Biochemist: The target is a bacterial Lin0512 family protein: MLKRYVIELGTGIDQHGQDPTAAAQRAVKDAISRSYLTGMKEILGLKDFNQMVVKVKVAVPYPDKVKTDEVLAPIPFGNKSLEVVEGGLVAEGMTMPELGDAGPEIIMANAAVTVWVEV

The starting antibody Fv, numbered sequentially along each chain, is: VH: QVHLVQSGAEVKEPGSSVTVSCKASGGNFGKDVVSWVRQAPGQGLEWMGGIMTGIGYATSAQRFQGRVTFTADESTTTVYMDLSSLRSDDTAVYYCARKSLGGGYYGGPYDTDDRYSWGQGTLVTVSS VL: EIVMTQSPATLSLSSGERATLSCRASRSILYDLAWYQQKPGQAPRLLIYDASNRATGFSARFAGSGSGTEFTLTISSLQSEDSAIYYCQQELNFIIATFGQGTKVEIK

Here is the predicted structure of the unmutated complex.
């Protein structure tokens, strides 16, 4: 029986290329950089990290443009899945061509990374 | 600030094994990824593998699979690399390099490089 | 496996010239690229992270750019202390770290 072990939340931005994939990936990185795995070894006694089910949900502007395999790439193990929905935030910034900006928009994404384990 | 201090230089016979230690001080050991990178004389940097210290997940480059093992001891904040079946082309400087997972993209190392640290290197010489 | 390819192998320039170093990834790594500087007898030193963020202690003469598969390190006015080997490294996955073969920068 799968039981939810932890949920971690993250936020990511992209301000140079208006790239929803980059914002989404950064949100996932922010979420998993928290201590979501710290207790896994000690509490559950896992011997194979690929037994974990890692459900990722991302809310981002322009969800249809998200390259799903690139969003999950930071996660090194587990049975991963991705759900992308419309959400996040678009904010106005300044265009700085010397930094490679394609326009003034800043894209913000939110991620929830939920880890499930078989008990 | 995280400091990484490696064990001293070693001279080894072919066919033997070596253990290089890397002690971390400062930072949050349980949220680190420690990579091992070697550099043969006159050559570039070669990633050997790494370990997520808090959970013990380790992996190695395909070239070293079967010969290298990475371990972490949380009580001493030390990471170890064990390389077996040494041969003369294993002569190199071995570095441990740390990257902190803590702080995430937005909240932690935003515009900061304090997530990255390198040990001083350990020369391992395998005599021919 | 992600292959990182650097060019040129050696860049020999006069003091004050602009150096341009290239790094190509065999697949997209988005912005997950670091540049390192290494001088003889020293450990590599982080120069650029996340493709374009300059590490503490490096002059604004160093600038990183690019995303996806193509990345560039620019040194806008070479000085004698910039003579070193420069490596790019991908960090797409948290634990795997692949390096390019290096570009040696020499000052005439």
């Amino acid at each position: 029986m799968l039981k939810r072990y932890v949920i971690e939340l993250g936020t990511g931005i992209d301000q140079h290329g208006q790239d929803p994939t980059a914002a989404a990936q950064r949100a996932v990185k922010d979420a998993i950089s928290r201590s979501y795995l710290t207790g896994m070894k000690e509490i559950l006694g896992l011997k194979d990290f690929n037994q974990m089910v890692v459900k990722v949900k991302v809310a981002v502007p322009y969800p249809d443009k998200v390259k799903t395999d690139e969003v999950l790439a930071p996660i090194p193990f587990g049975n991963k899945s991705l759900e992308v929905v419309e959400g996040g935030l678009v904010a106005e910034g300044m265009t700085m061509p010397e930094l490679g900006d394609a326009g003034p928009e800043i894209i913000m994404a939110n991620a929830a990374v939920t880890v499930w384990v078989e008990v | 600030q995280v400091h990484l201090v490696q064990s001293g230089a070693e001279v080894k016979e072919p066919g033997s094994s070596v253990t290089v230690s890397c002690k971390a001080s400062g930072g949050n050991f349980g949220k680190d990824v420690v990579s091992w990178v070697r550099q043969a004389p006159g050559q570039g940097l070669e990633w050997m593998g790494g370990i997520m210290t808090g959970i013990g997940y380790a992996t190695s480059a395909q070239r070293f699979q079967g010969r290298v093992t990475f371990t972490a001891d949380e009580s001493t904040t030390t990471v170890y690399m064990d390389l077996s079946s040494l041969r003369s082309d294993d002569t190199a400087v071995y570095y441990c390099a740390r990257k902190s997972l803590g702080g995430g993209y937005y909240g932690g190392p935003y515009d900061t490089d304090d997530r990255y640290s390198w040990g001083q290197g350990t020369l391992v010489t395998v005599s021919s | 496996e992600i292959v990182m390819t650097q060019s040129p192998a050696t860049l020999s320039l006069s003091s004050g010239e602009r150096a341009t170093l290239s790094c190509r990834a065999s697949r997209s790594i988005l912005y997950d690229l670091a540049w390192y500087q290494q001088k003889p007898g020293q450990a590599p030193r982080l120069l650029i992270y996340d493709a374009s963020n300059r590490a503490t202690g490096f002059s604004a003469r160093f600038a990183g750019s690019g995303s996806g598969t193509e990345f560039t390190l620019t040194i806008s006015s070479l000085q004698s202390e910039d003579s070193a080997i420069y490596y790019c490294q991908q960090e797409l996955n948290f634990i795997i770290a692949t390096f390019g073969q290096g570009t040696k920068v020499e000052i005439k």

Structural biologist: Every structure and binding outcome here is a computer prediction rather than a measurement.

Biochemist: In the first round, does VH Y57R + VL S28A weaken or strengthen the grip on the target?

Structural biologist: It weakens the predicted grip greatly. VH Y57, in CDR-H2, lies against target F49, P76 and F77, while VL S28, in CDR-L1, only grazes target E70. The variant cannot be placed reliably, so its contacts are unknown. A charged arginine may suit that oily patch poorly, but the replacements aren't separated.

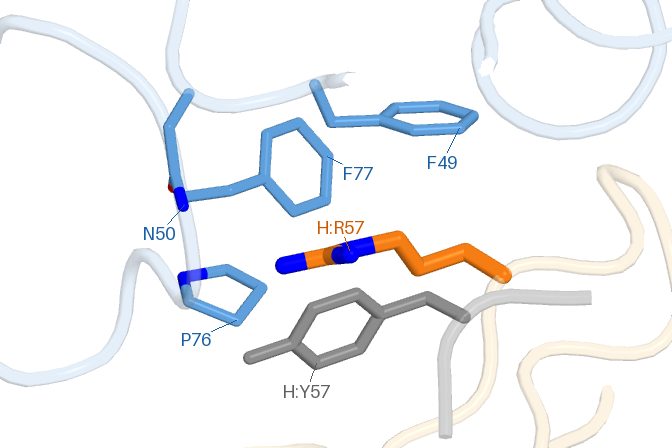
VH Y57R near target F49, N50, P76 and F77, with the old side chain gray, the new one orange and target residues blue. Each close-up shows one of several predicted models, with close polar atoms joined by dashes; the text follows the consensus of the predictions, so the two can differ.

Biochemist: How does VH Y57K + VH L101V + VH Y105R look for binding?

Structural biologist: Poor; modelled binding deteriorates sharply. VH K57 keeps target F49 and F77 but loses P76. In CDR-H3, VH V101 trades a backbone hydrogen bond to target S33 for contact with S33 and L37. VH R105 leaves target R26, gaining a backbone hydrogen bond with I13 and a salt bridge with D30, but it sits near the like-charged R34. Either new positive charge could be costly.

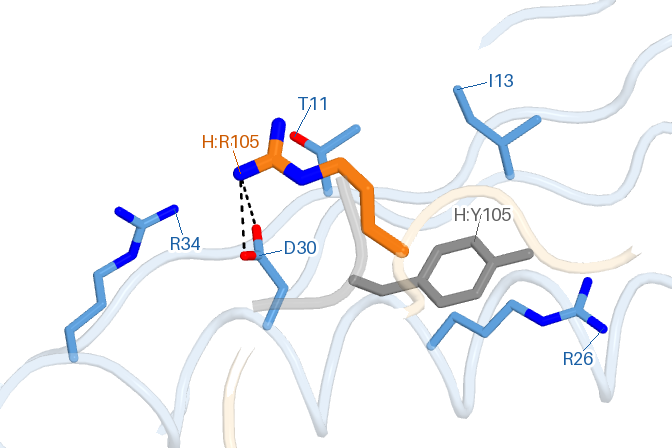
VH Y105R with target T11, I13, R26, D30 and R34.

Biochemist: Does the VL D32N variant hold onto the target as well as before?

Structural biologist: Yes, and it is predicted to hold better, so it becomes the parent sequence. This CDR-L1 aspartate hydrogen-bonds to target Q25 and forms a salt bridge with K29; asparagine hydrogen-bonds to both. VH K31 also gains target Y36, and VH Y106 gains K29 and S33. A neutral amide may serve these helix residues while being cheaper to bury than a charge.

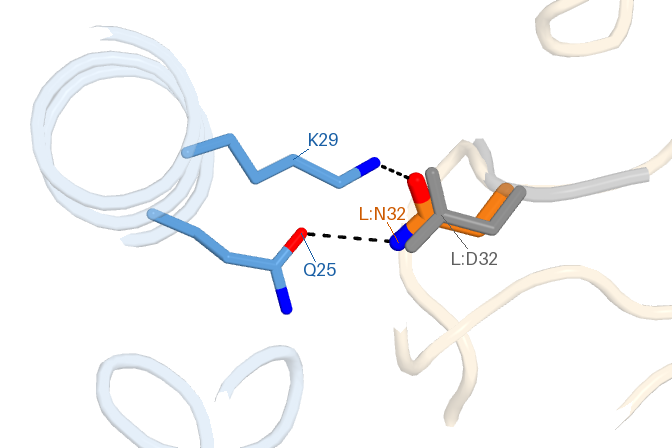
VL D32N with target Q25 and K29.

Biochemist: Would VL S52Y bind better or worse than the parent sequence?

Structural biologist: Neither; it is computed to be about the same and isn't kept. The CDR-L2 serine has no lasting contact, whereas tyrosine reaches target H16, L99 and G100. VL Y31 gains target H16 and G17, VH K31 bonds to the target R34 backbone, and VL N93 loses target P74. Extra contact evidently needn't bring extra strength.

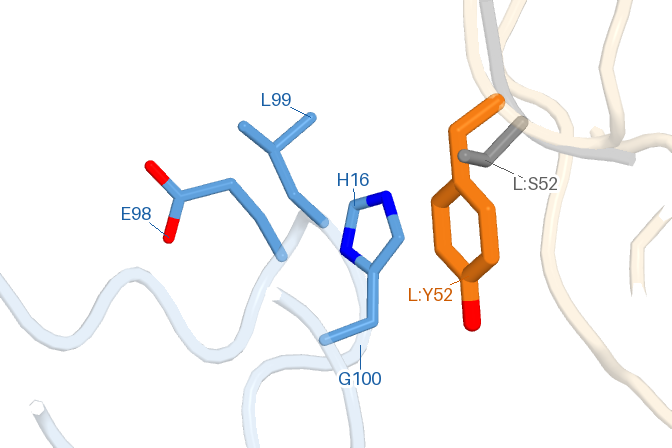
VL S52Y with target H16, E98, L99 and G100.

Biochemist: Does VH K31I compromise binding?

Structural biologist: No, it roughly matches the parent sequence in the prediction, and we keep the lysine. That CDR-H1 residue rests against target Y36. Isoleucine loses the contact, while VH L101 picks up target S33, so the lysine's contribution seems small or easily offset.

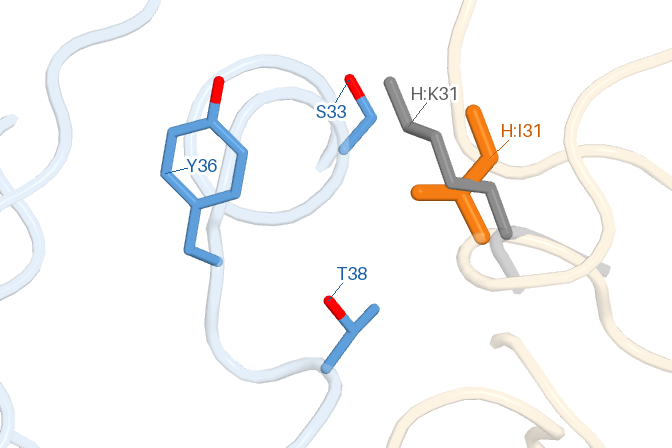
VH K31I with target S33, Y36 and T38.

Biochemist: I'm worried VH Y57L might wreck binding. Should I be?

Structural biologist: No, it seems to leave predicted binding alone, and tyrosine stays. Leucine still covers target F49 and P76, though it loses F77. On this parent sequence a nonpolar side chain appears sufficient, even without an aromatic ring.

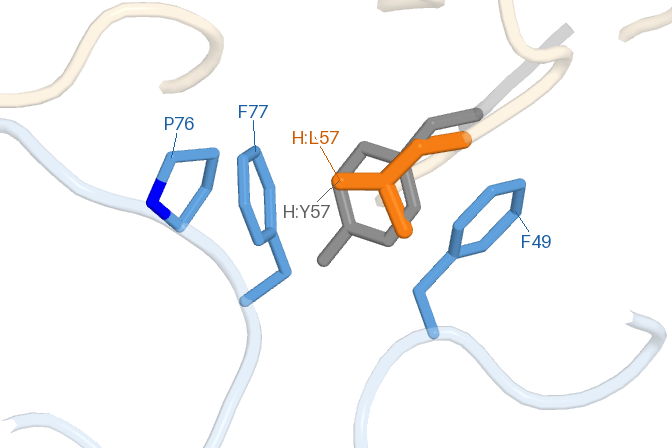
VH Y57L with target F49, P76 and F77.

Biochemist: Does VH Y106D + VL L92F weaken or strengthen the grip?

Structural biologist: It strengthens the modelled grip, and both are carried forward. In CDR-H3, VH Y106 lies along target K29, D30 and S33, while the aspartate meets I13 instead. In CDR-L3, the larger VL F92 keeps target A73 and adds E70. VL R27 gains a salt bridge with target D69, and VH K31 and VL N93 bond to the target backbone at R34 and A73 respectively, although VL N93 loses target P74. The fit may improve broadly, but neither replacement can take the credit alone.

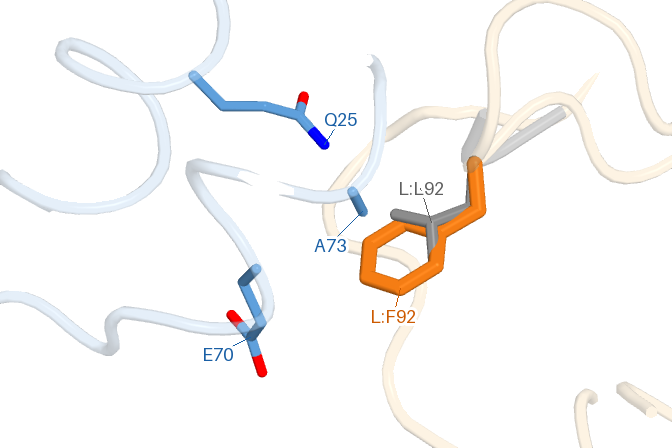
VL L92F with target Q25, E70 and A73.

Biochemist: How does VH D32I + VH R115L + VL I95V look?

Structural biologist: Promising: predicted binding improves, and this is the new parent sequence. VH position 32, in CDR-H1, only brushes target Y36 with either residue, and VH position 115, in CDR-H3, makes no stable contact either way. In CDR-L3, VL V95 settles against target P76, which isoleucine merely skims. The smaller side chain may fit the proline better, though the charges removed from VH could matter indirectly.

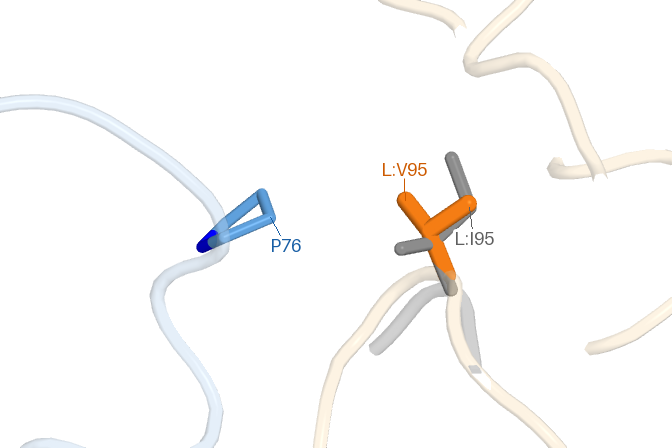
VL I95V with target P76.

Biochemist: Does VH Y57R + VH D106E + VL F92G hold on as well as before?

Structural biologist: No, it is expected to hold on far less well, and no dependable pose emerges. In the parent sequence, VH Y57 covers target F49, P76 and F77 and hydrogen-bonds to the P76 backbone. VH D106 touches target I13 and makes a backbone hydrogen bond to R26, and VL F92 lies against target E70 and A73. Arginine at VH 57 is again suspect, but glycine also strips away a whole ring, and glutamate lengthens the acid.

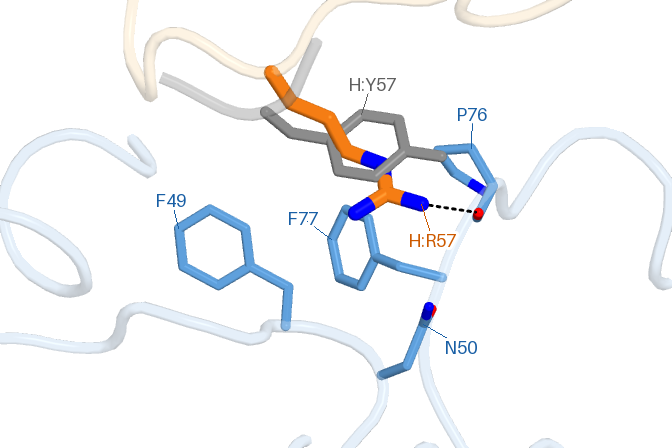
VH Y57R with target F49, N50, P76 and F77.

Biochemist: Would VH I55L + VH G107I bind better or worse?

Structural biologist: Worse, by the prediction. VH I55, in CDR-H2, nestles among target L37, M40, L44, F49 and F77, and leucine loses M40 and L44. In CDR-H3, VH I107 loses glycine's faint touch on target R26. The backbone pairing with target I13 shifts from VH Y105 to VH G104, and VH D106 loses I13. VH K31 also loses target S35, while VL N93 regains target P74. A poorer hydrophobic fit or a displaced loop could be responsible.

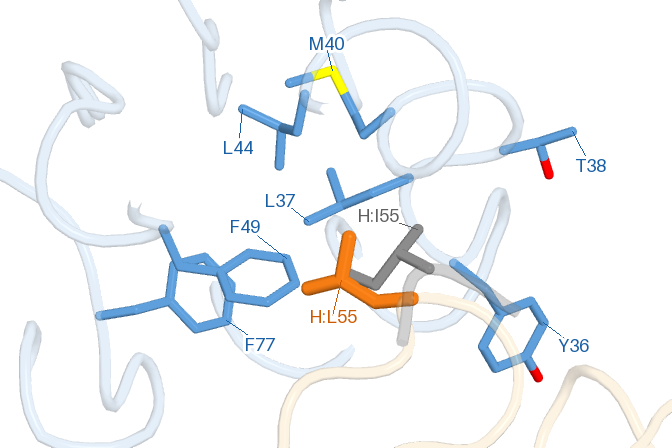
VH I55L with target L37, M40, L44, F49 and F77.

Biochemist: Does VH D106G + VL F94L compromise binding?

Structural biologist: Yes, it compromises computed binding. VH G106 gives up target I13 and R26. In CDR-L3, VL L94 keeps the phenylalanine's contacts with target I32 and P74, including the backbone pairing with P74, and adds K29. Elsewhere, VH K31 loses target Y36 and VL N32 loses its bond to target Q25. I suspect glycine loosens CDR-H3, though the smaller leucine may contribute.

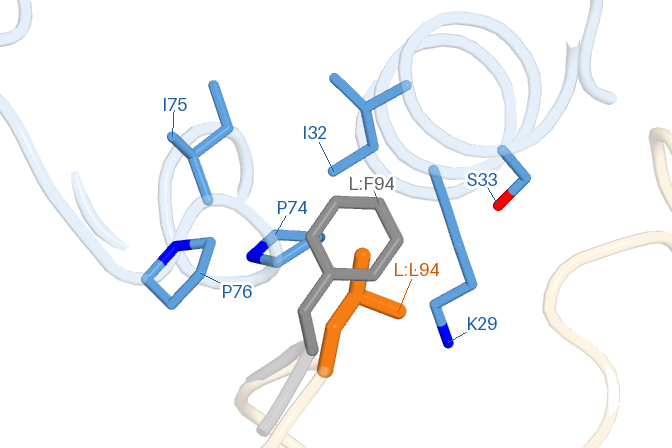
VL F94L with target K29, I32 and P74.

Biochemist: Should I worry that VH Y110K might wreck binding?

Structural biologist: No, predicted binding is about unchanged, and it isn't adopted. This CDR-H3 tyrosine has no persistent contact, while lysine forms a salt bridge with target D30 and touches S33. The charge pair may only repay the cost of shedding water.

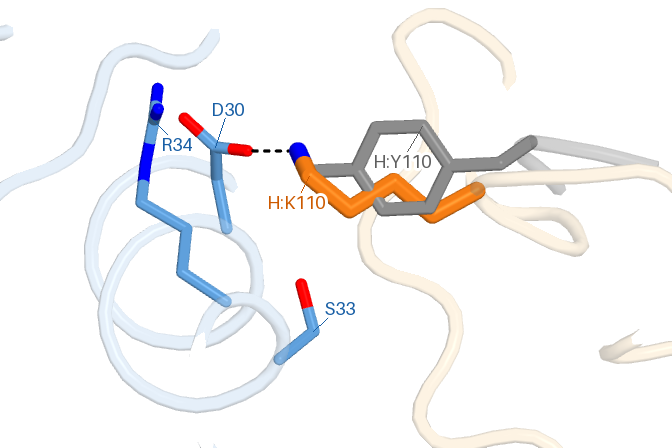
VH Y110K with target D30, S33 and R34.

Biochemist: Does VH I32L + VH Y57L + VL E91D weaken or strengthen the grip?

Structural biologist: It weakens the modelled grip greatly. VH L57 still reaches target F49, P76 and F77 but cannot make tyrosine's hydrogen bond to the P76 backbone. VH L32 loses a light touch on target Y36, as does VL D91, in CDR-L3, on target K29. The salt bridges from VH E74 to target K41 and from VL R27 to target D69 disappear, along with VL N93's contact with target P76. Leucine at VH 57 is tolerated alone on an earlier parent sequence, so the cause may be the other replacements, the combination, or a hydroxyl that now matters.

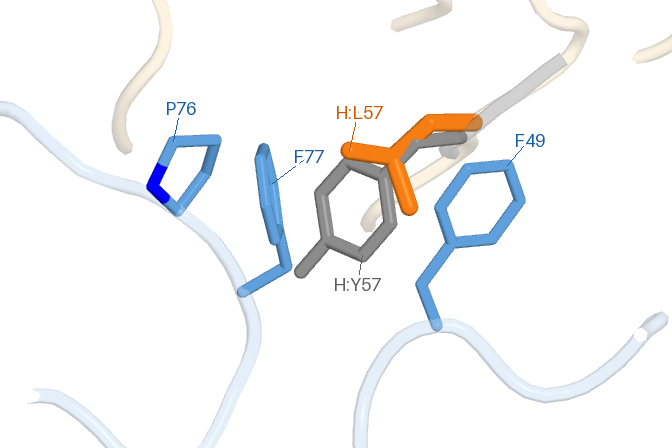
VH Y57L with target F49, P76 and F77.

Biochemist: How does VL R27A + VL F92V look for binding?

Structural biologist: Unremarkable, with predicted binding about level, so the parent sequence stands. Alanine removes the CDR-L1 salt bridge with target D69, and valine keeps only target A73. VL S28 and VL L30 also lose target E70, while VL E91 gains a backbone hydrogen bond to target K29. That acidic edge of the site seems fairly dispensable.

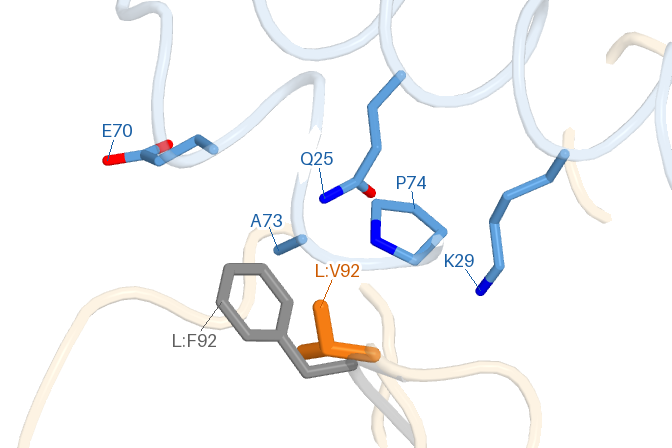
VL F92V with target K29, E70 and A73.

Biochemist: Does VH I55S hold on as well as before?

Structural biologist: No, it is predicted to hold on less well. Serine retains target L37 and F49 but loses M40, L44 and F77, and VH D106 loses its bond to target R26. With only this replacement made, we have good reason to infer that the hydrophobic cluster needs filling, which a small polar residue does poorly.

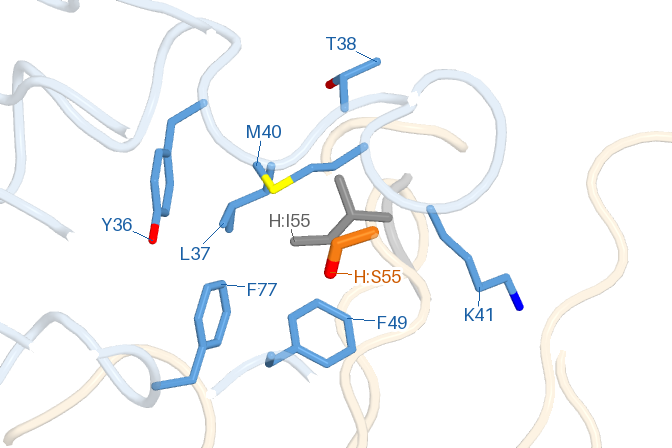
VH I55S with target L37, M40, F49 and F77.

Biochemist: Would VH S100T bind better or worse?

Structural biologist: Neither; the computed result is about the same, and serine stays. Threonine loses this CDR-H3 position's glancing contact with target Y36, and the bond from VH D106 to target R26 goes too. Neither seems essential, which strengthens the hydrophobic explanation for the previous round.

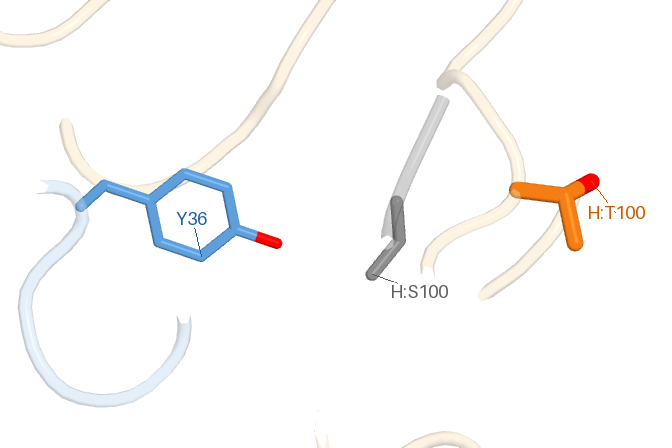
VH S100T with target Y36.

Biochemist: Does VH L101Y compromise binding?

Structural biologist: No, it is expected to match the parent sequence, and it isn't kept. Leucine only skirts target S33 and Y36, whereas tyrosine leans on K29. VL F94 gains target Y36 and loses its close fit with P74, while VH K31 and VH D106 lose their bonds to target R34 and R26 respectively. The gains and losses appear to balance.

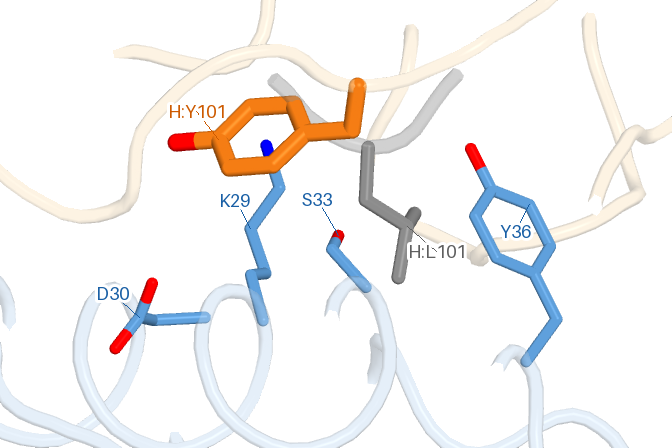
VH L101Y with target K29, D30, S33 and Y36, the old binder laid onto the new pose.

Biochemist: Which design comes out best overall?

Structural biologist: The one from round eight, with VH D32I + VH Y106D + VH R115L + VL D32N + VL L92F + VL I95V. It has a confidently modelled interface and is predicted to bind far better than the start: VH: QVHLVQSGAEVKEPGSSVTVSCKASGGNFGKIVVSWVRQAPGQGLEWMGGIMTGIGYATSAQRFQGRVTFTADESTTTVYMDLSSLRSDDTAVYYCARKSLGGGYDGGPYDTDDLYSWGQGTLVTVSS VL: EIVMTQSPATLSLSSGERATLSCRASRSILYNLAWYQQKPGQAPRLLIYDASNRATGFSARFAGSGSGTEFTLTISSLQSEDSAIYYCQQEFNFVIATFGQGTKVEIK

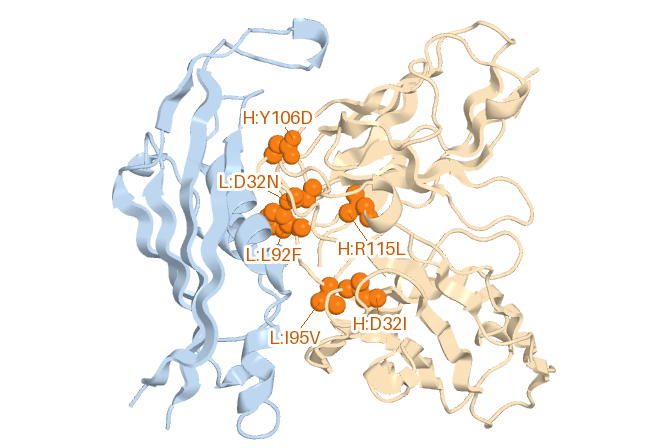
The whole final complex, with the target pale blue, the binder pale orange and side chains that differ from the start as orange spheres.

Biochemist: So what does this target want from a binder?

Structural biologist: The predictions favor nonpolar cover for the patch around target L37, M40, L44, F49, P76 and F77. That means isoleucine at VH 55 and tyrosine at VH 57, whose hydroxyl can reach the P76 backbone. Alongside, VL F94 meets target I32 and P74, VL V95 meets target P76, and VL F92 and VL N93 meet target A73.

They also favor a neutral amide at VL 32, facing target Q25 and K29, and a CDR-H3 that holds VH Y105 and VH D106 against target I13. They argue against a small polar residue at VH 55. Positive charge at VH 57, glycine at VH 106 and bulk at VH 107 also look risky, though each appears only with other replacements. Reaching for target H16 or adding a salt bridge to target D30 brings no predicted gain.